# Side-chain swaps in a minibinder against SdhE

The target was the FAD assembly factor SdhE from Pseudomonadota.

Target sequence: MNEQQRIRRERLRWHCRRALLELDIVFQRFWAQVGDELDDATAATMERLLEMEDHDLWELVSGRSATDDPDIKGLVERLRGLSATVGRN

Starting binder sequence: NPYDGLSKEKLLEAALPVLALIMKYKDPDEYEEYVSGVGYEPVKKMYMAYIKNLVKSSDEHLNFVVDLLKPEVPEEAAEMFYLIIKAMKALQ

Predicted structure:
């Protein structure tokens, strides 16, 4: 991973620290899964997704809302998989 | 519930240390970096926001969040946090 990719990754990790505990947990799991293998397309999609406010973001990640943007849809489906545990119907 | 009947102030005094323990277990390096970078008061405000949002949420949502926590932290810490939040919800 080159220096530009490292800087981009660290900025994204910082922006993933949200005021909803459920988001903080899901993003922590995302970073654990990604390791050092964050590709540029996913990073760009993350940058757009993280511009959303916390409650809107959680409604999207939890499946209560939807998006027509195919890149965000793909990332959100991945994040939904990271939130799929006991306690959901 | 051993926390039932406690005042809101006492419940917050109990909840904040438990949540701090949870955050340390969840990601100790990020916890230390965050506290070092911004100090304890902004961290406490963020934790109070987490607690406030959970107290206002449904019982189903609280159960979901606790279930997300359980694999990340000692079971006793997740259960204590759950019981404290349930006691706070009962005061509303």
């Amino acid at each position: 991973m080159n220096e530009q990719q490292r800087i981009r990754r660290e900025r994204l990790r910082w922006h993933c620290r949200r005021a909803l505990l459920e988001l903080d947990i899901v993003f922590q799991r995302f970073w654990a899964q990604v390791g050092d293998e964050l590709d540029d397309a996913t990073a760009a999609t993350m940058e757009r997704l993280l511009e959303m406010e916390d409650h809107d973001l959680w409604e999207l990640v939890s499946g209560r809302s939807a998006t027509d943007d195919p890149d965000i849809k793909g990332l959100v489906e991945r994040l939904r998989g990271l939130s799929a545990t006991v306690g959901r119907n | 519930n051993p926390y039932d009947g406690l005042s809101k102030e006492k419940l917050l005094e109990a909840a904040l240390p438990v949540l701090a323990l949870i955050m340390k277990y969840k990601d100790p390096d990020e916890y230390e970096e965050y506290v070092s970078g911004v100090g304890y008061e902004p961290v406490k405000k963020m934790y109070m926001a987490y607690i406030k949002n959970l107290v206002k949420s449904s019982d189903e949502h609280l159960n979901f969040v606790v279930d997300l926590l359980k694999p990340e932290v000692p079971e006793e810490a997740a259960e204590m946090f759950y019981l404290i939040i349930k006691a706070m919800k009962a005061l509303q």

All structures and all gains or losses in binding described here were predicted by computation, and none was checked by experiment.

## 1. Val65Ile

The first candidate, Val65Ile in helix 4 of the binder, came out behind the starting design in the prediction. The valine had rested against target Leu21 and Glu22. Isoleucine could not be placed reliably, so its contacts were unknown, although its extra carbon may have been too much for a close fit. The starting design remained the running best.

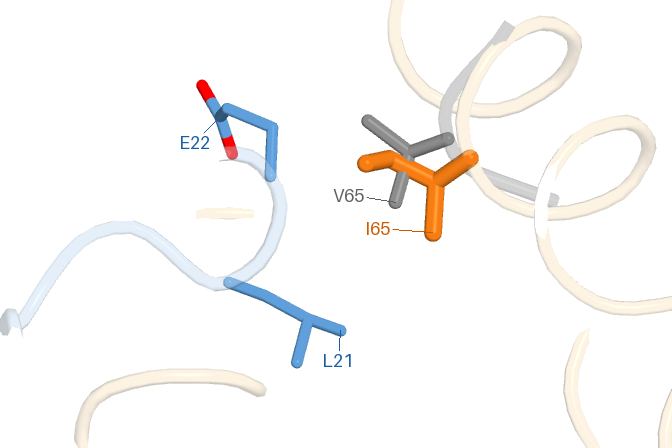
Val65Ile beside target Leu21 and Glu22, with the old side chain in gray, the new one in orange and target residues in blue. Each close-up shows one of several predicted models, with close polar atoms joined by dashes; a bond that most other predictions lack is treated as absent in the text.

## 2. Pro71Glu

Pro71Glu, also in helix 4, came out ahead in the prediction and became the running best. Proline had only grazed target Arg29. Glutamate formed a salt bridge with that arginine, lay against target Thr85 and hydrogen-bonded to the backbone of target Val86. Nearby, binder Leu69 reached target Leu21, while binder Leu68 lost its backbone hydrogen bond to target Arg29 and its contact with Ser83. The gain could have come from the new polar contacts, from relieving the helix of a proline, or from both.

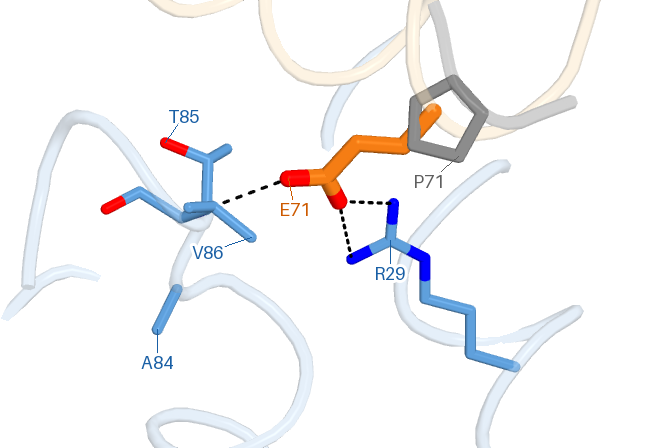
Pro71Glu with target Arg29, Ala84, Thr85 and Val86.

## 3. Phe64Asp

The prediction put Phe64Asp about level with the running best, and the swap was not kept. The phenylalanine in helix 4 had leaned on target Trp58. Aspartate preserved that contact, added a hydrogen bond to the tryptophan and formed a salt bridge with target Arg64.

The binder also shifted as a whole. Its Met23 and Lys26 met target Leu21 and its Tyr50 hydrogen-bonded to target Glu22, but its Tyr34 and Val38 left target Trp14, and its Met46 left target Arg17. Gains in one region apparently offset losses in another.

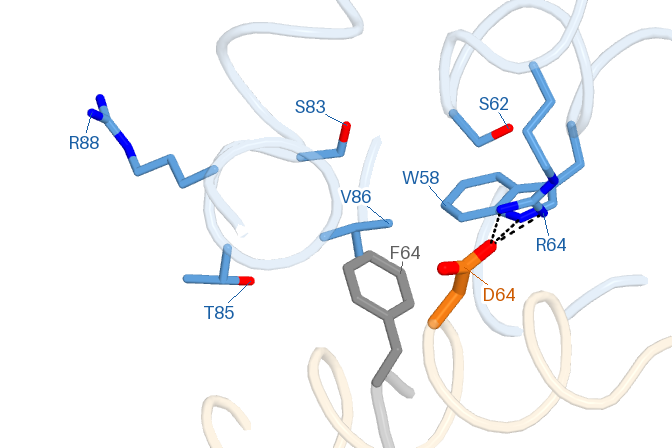
Phe64Asp with nearby target residues, including Trp58, Ser62 and Arg64.

## 4. Phe64Leu

With Phe64Leu, the candidate came out far behind in the prediction, and phenylalanine stayed. The swap replaced the aromatic ring next to target Trp58 with a smaller, branched hydrocarbon. No dependable arrangement emerged for the leucine, so the contacts could not show whether losing the ring was itself the cause.

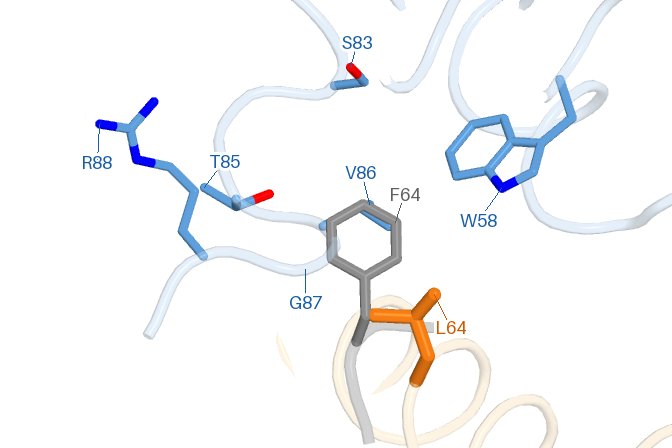
Phe64Leu with target Trp58, Ser83 and the loop from Thr85 to Arg88.

## 5. Met46Arg

Met46Arg, in helix 3, moved ahead in the prediction and was carried forward alongside Pro71Glu. Methionine had touched only target Arg17. Arginine lay along both Arg17 and Arg18 of the target, hydrogen-bonded to the Arg18 backbone and made a salt bridge with target Asp24. Binder Tyr50 gained a hydrogen bond to the same aspartate, and binder Glu30 settled against target Arg17, though close to the negative charge of Asp24.

The costs were a positive charge beside target Arg17 and the loss of contacts from binder Tyr34 and Val38 to target Trp14, and from Tyr34 to Arg17. A long side chain with several hydrogen-bond donors seemed to suit this target loop well enough to outweigh them.

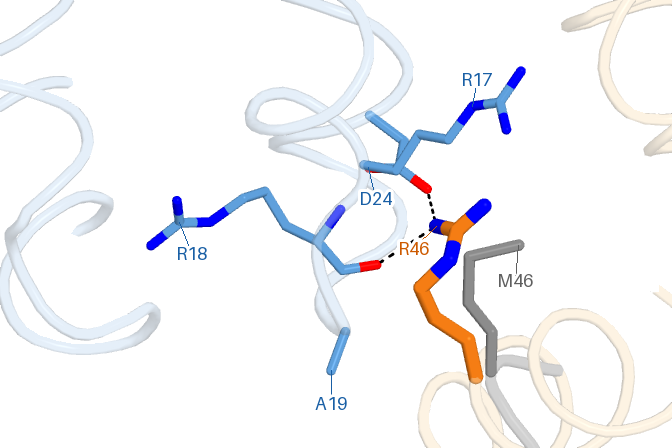
Met46Arg with target Arg17, Arg18, Ala19 and Asp24.

## 6. Leu68Val

Leu68Val fell far behind the running best in the prediction and was dropped. From helix 4, leucine had spanned target Glu22, Ile25, Ser83 and Thr85. The placement of valine was too uncertain to interpret. Its shorter reach and weaker preference for helices were both plausible causes.

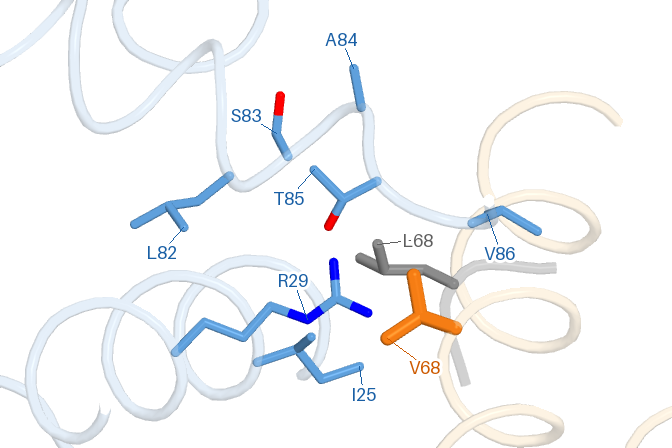
Leu68Val with target Ile25, Arg29 and the stretch from Leu82 to Val86.

## 7. Glu30Tyr

In helix 2, Glu30Tyr came out behind in the prediction, leaving the running best unchanged. Glutamate had lain against target Arg17, near the like charge of target Asp24. Tyrosine kept the arginine contact and removed that repulsion, but binder Arg46 lost its hydrogen bond to the backbone of target Arg18. A negative charge may have been useful where binder and target arginines crowded together.

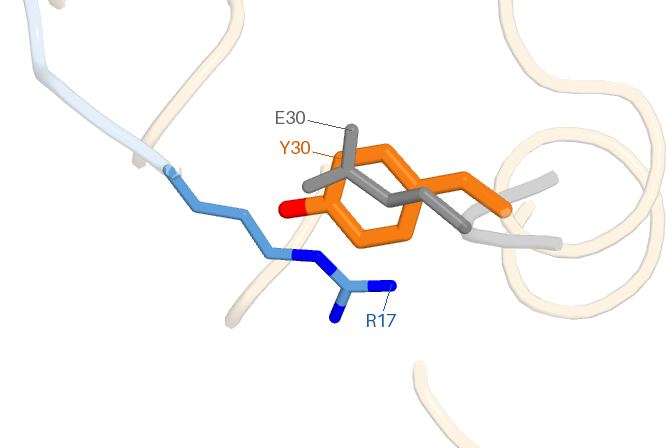
Glu30Tyr beside target Arg17.

## 8. Tyr50Lys

The candidate bearing Tyr50Lys in helix 3 came out ahead in the prediction. Tyrosine had covered target Ala19, Leu20, Leu21 and Asp24, with a hydrogen bond to the aspartate. Lysine retained those neighbors, formed a salt bridge with Asp24 and hydrogen-bonded to the backbone of target Arg18. Its hydrocarbon stem apparently stood in for the ring, while its charged tip better matched the acid.

Binder Arg46 gave up its own bonds to those two target residues, and binder Leu68 lost touch with target Glu22. Meanwhile, binder Leu19 met target Leu21, binder Met23 met target Asp24, and binder Lys26 hydrogen-bonded to target Gln28. The running best now held Pro71Glu, Met46Arg and Tyr50Lys.

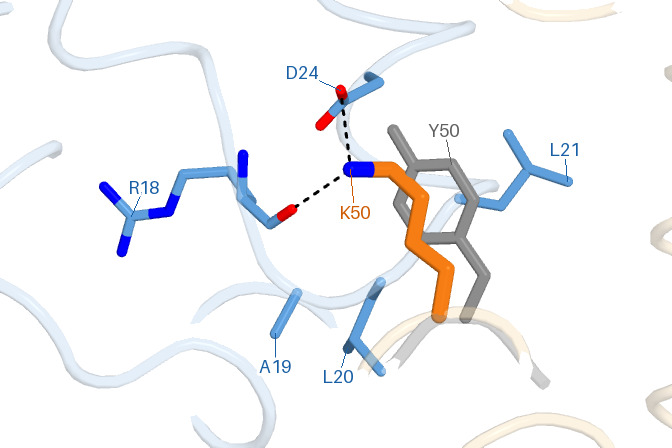
Tyr50Lys with target Arg18, Ala19, Leu20, Leu21 and Asp24.

## 9. His61Arg

His61Arg, in helix 4, landed far behind in the prediction and was set aside. Histidine had fitted against target Glu22 and Trp58, hydrogen-bonding to the glutamate. Arginine might have been expected to pair with that acid, but it kept only the tryptophan contact and brought its charge near target Arg64. Binder Met23 also lost target Asp24, and binder Lys50 lost target Leu20. The missing hydrogen bond and the repulsion probably both contributed.

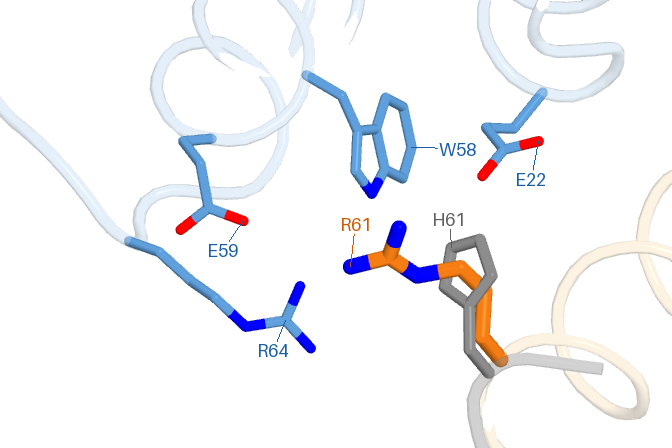
His61Arg with target Glu22, Trp58, Glu59 and Arg64.

## 10. Glu71Ser

Glu71Ser came out neither ahead nor behind in the prediction, so glutamate was retained. Serine touched only target Val86, giving up the hydrogen bond to its backbone, the contact with Thr85 and the salt bridge to Arg29. Binder Leu68 regained target Glu22 and its backbone hydrogen bond to target Arg29, while binder Glu72 left target Ile25. The tie suggested that the earlier gain here owed much to removing proline, or that the restored Leu68 contacts compensated.

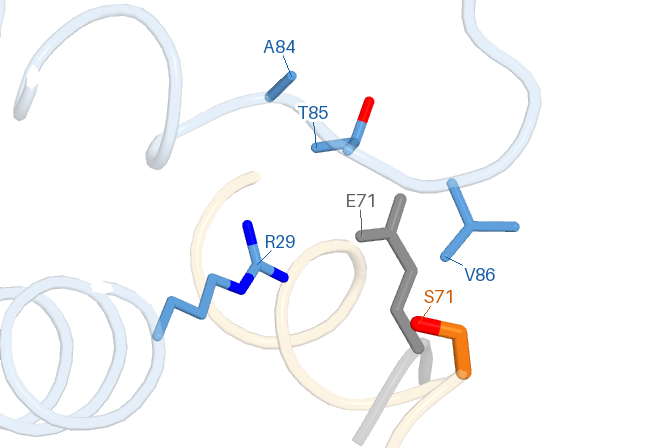
Glu71Ser with target Arg29, Ala84, Thr85 and Val86.

## 11. Glu30Trp

The prediction placed Glu30Trp far behind the running best, and it went no further. Tryptophan maintained the contact with target Arg17 and extended to target Trp14, while binder Leu68 regained target Glu22. However, binder Glu33 lost its salt bridge to Arg17, and binder Leu19 and Met23 parted from target Leu21 and Asp24, respectively. The added aromatic contact seemed a poor exchange for the negative charge and the surrounding fit.

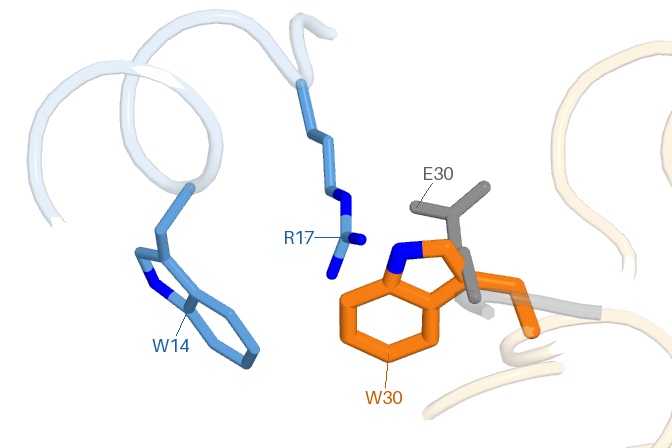
Glu30Trp with target Trp14 and Arg17.

## 12. Leu68Val

Tried again with Lys50 now in the binder, Leu68Val came out behind in the prediction and was not adopted. Leucine had contacted target Ile25 and Thr85, and valine touched both as well as Val86. The losses lay elsewhere along helix 4, where binder Phe64 left target Trp58, binder Val65 left target Glu22 and binder Leu69 left target Leu21. Leucine therefore appeared to help seat the whole helix.

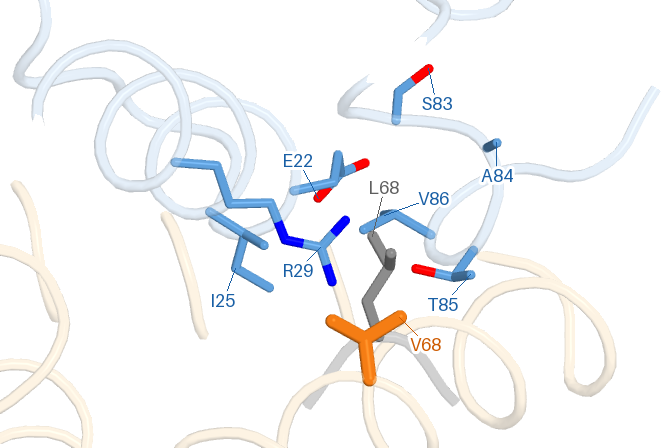
Leu68Val with surrounding target residues, including Glu22, Ile25, Thr85 and Val86.

## 13. Phe64Leu

Phe64Leu, repeated on a binder that had since acquired Arg46 and Lys50, finished about even with the running best in the prediction. Leucine only brushed target Trp58, where phenylalanine had made fuller contact, and the rest of the interface held. Phenylalanine was kept, but its ring seemed dispensable here. The contrast with the fourth candidate showed that one swap could fare very differently in two closely related binders.

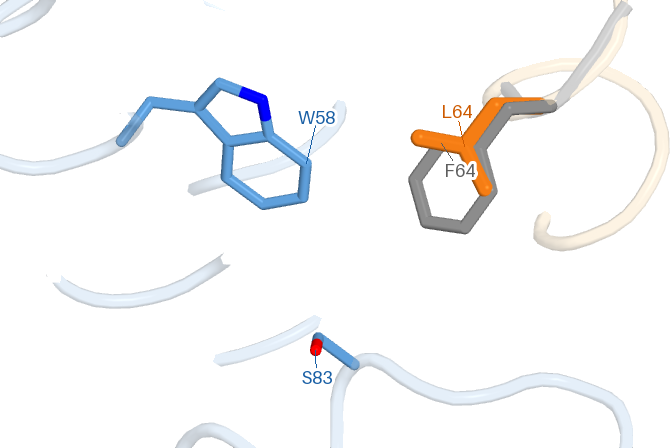
Phe64Leu with target Trp58 and Ser83.

## 14. Arg46Lys

Arg46Lys came out far behind in the prediction, and arginine stayed. Arginine had lain against target Arg17 despite their shared charge, whereas lysine scarcely reached it. Binder Ala49 lost target Ala19, binder Lys50 lost target Leu20, and binder Glu30 no longer sat near target Asp24. Positive charge alone was evidently insufficient. The flat guanidinium group, which can stack against another arginine, may have helped hold helix 3 against the target loop.

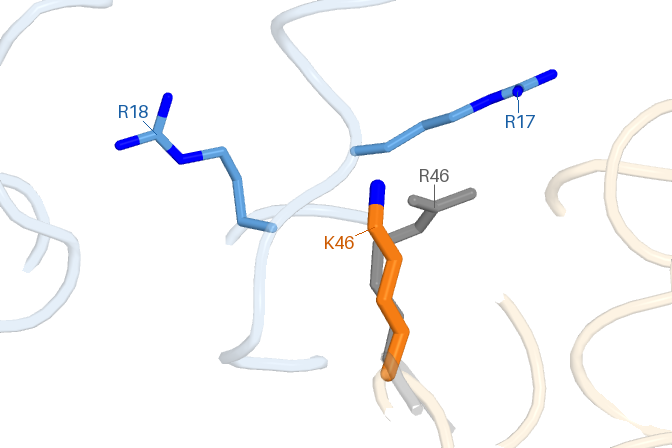
Arg46Lys with target Arg17 and Arg18.

## 15. Arg46Ser

At the same position, Arg46Ser ended up behind in the prediction and was discarded. Serine lost the contact with target Arg17 and made only a glancing one with Arg18. Binder Met23, Lys50 and Glu72 also lost contacts with target Asp24, Leu20 and Ile25, respectively. This again pointed to the value of arginine's reach and shape, although the contacts did not explain why serine suffered less than lysine.

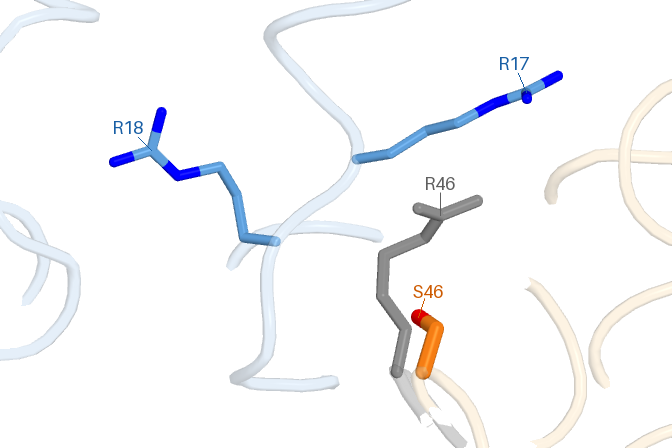
Arg46Ser with target Arg17 and Arg18.

## 16. Glu30Ala

Glu30Ala left the candidate far behind in the prediction, so the running best stood. Alanine was almost out of reach of target Arg17, on which glutamate had rested, and binder Lys50 lost target Leu20. Both small and large neutral residues had now done worse here. The simplest inference was that glutamate's charge and length near Arg17 were worth more than any repulsion from target Asp24.

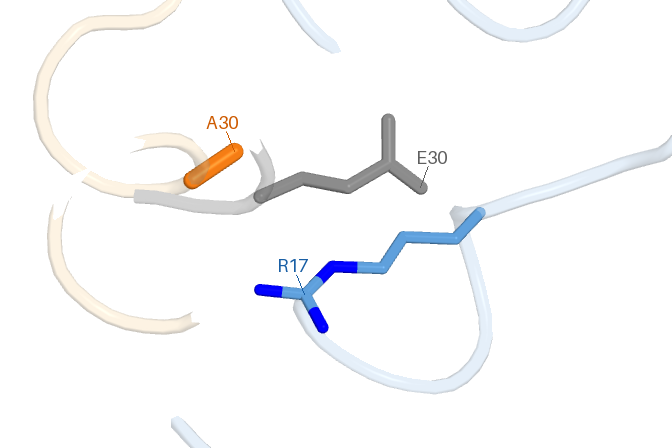
Glu30Ala beside target Arg17.

## 17. Met23Leu

In helix 1, Met23Leu roughly tied with the running best in the prediction and was not carried forward. Methionine had touched target Asp24, whereas leucine met target Leu21. Binder Lys26 exchanged its hydrogen bond to target Gln28 for contact and a salt bridge with Asp24. The two arrangements appeared to be of similar worth.

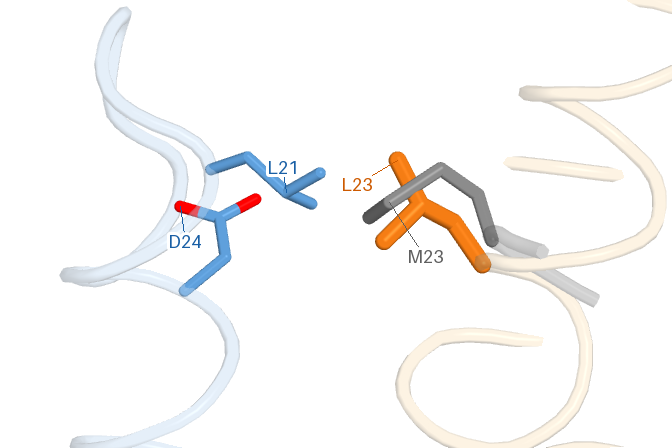
Met23Leu with target Leu21 and Asp24.

## 18. Leu19Phe

The helix 1 swap Leu19Phe came out far behind in the prediction, and leucine was retained. Both side chains contacted target Leu21. With phenylalanine, however, binder Met23 and Glu30 drew away from target Asp24, and binder Arg46 lost target Arg17. The bulkier ring may have acted as a wedge, keeping its own contact while prying its neighbors from theirs.

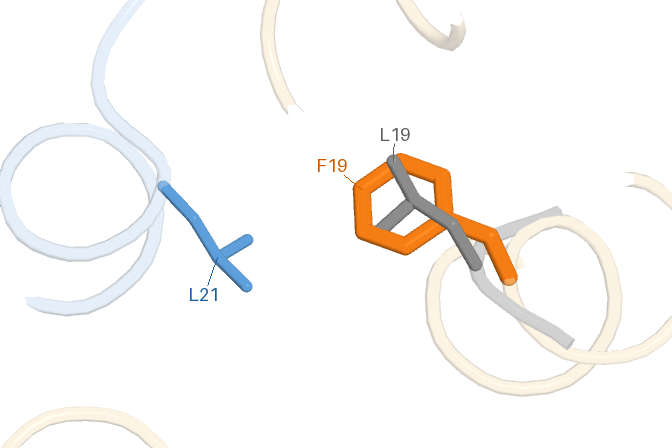
Leu19Phe beside target Leu21.

## 19. Glu33Asp

Glu33Asp, in helix 2, came out about level in the prediction, and the running best was unchanged. Glutamate had formed a salt bridge with target Arg17, while the shorter aspartate found no lasting partner on the target. That bridge apparently added little, perhaps because binder Asp27 and Glu30 already placed negative charge around the same arginine.

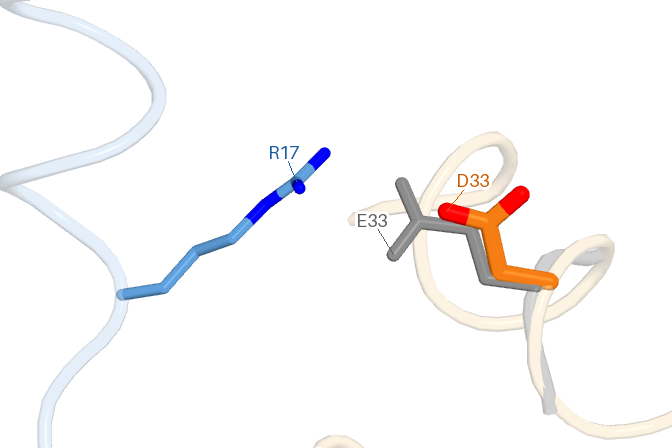
Glu33Asp beside target Arg17.

## The resulting design and the preferences of SdhE

The best design overall was the eighth candidate, which combined Met46Arg, Tyr50Lys and Pro71Glu. It came out far ahead of the starting design in the prediction, and its interface was modelled with confidence.

Final binder sequence: NPYDGLSKEKLLEAALPVLALIMKYKDPDEYEEYVSGVGYEPVKKRYMAKIKNLVKSSDEHLNFVVDLLKEEVPEEAAEMFYLIIKAMKALQ

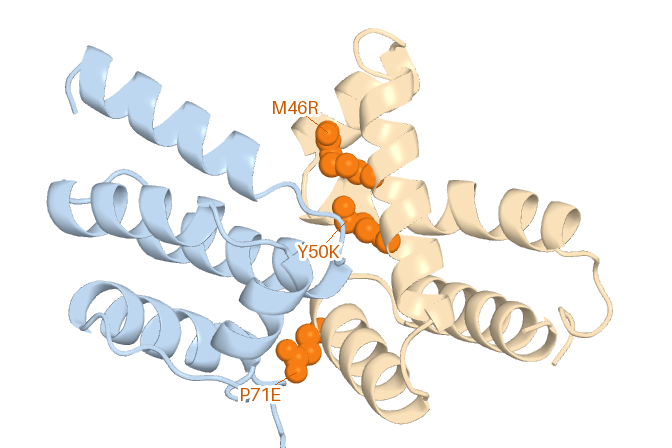
The whole final complex, with the target in pale blue, the binder in pale orange and the side chains that differ from the start as orange spheres.

Around the target's Arg17 loop and Asp24, the predictions favored long, charged binder side chains. Lys50 lay across the loop and paired with the aspartate, while Arg46 and Glu30 both rested against Arg17. Lysine or serine at binder position 46 was disfavored, as was every neutral residue tried at 30.

Along target Leu21, Glu22 and Ile25, the predictions favored aliphatic side chains of closely matched size, namely binder Leu19, Val65 and Leu68, with His61 supplying a hydrogen bond to the glutamate. Binder Leu69 and Glu72 also contacted this target helix but were never varied. At binder position 71, glutamate was preferred to proline, and serine served about as well. Positions 23 and 33 tolerated conservative swaps, and tolerance at 64 depended on the rest of the binder.

The changes to avoid, by these predictions, included added bulk at binder positions 19 and 65, valine at 68 and arginine at 61, close to target Arg64. A side chain that kept or added contacts of its own was often still disfavored when its neighbors lost theirs.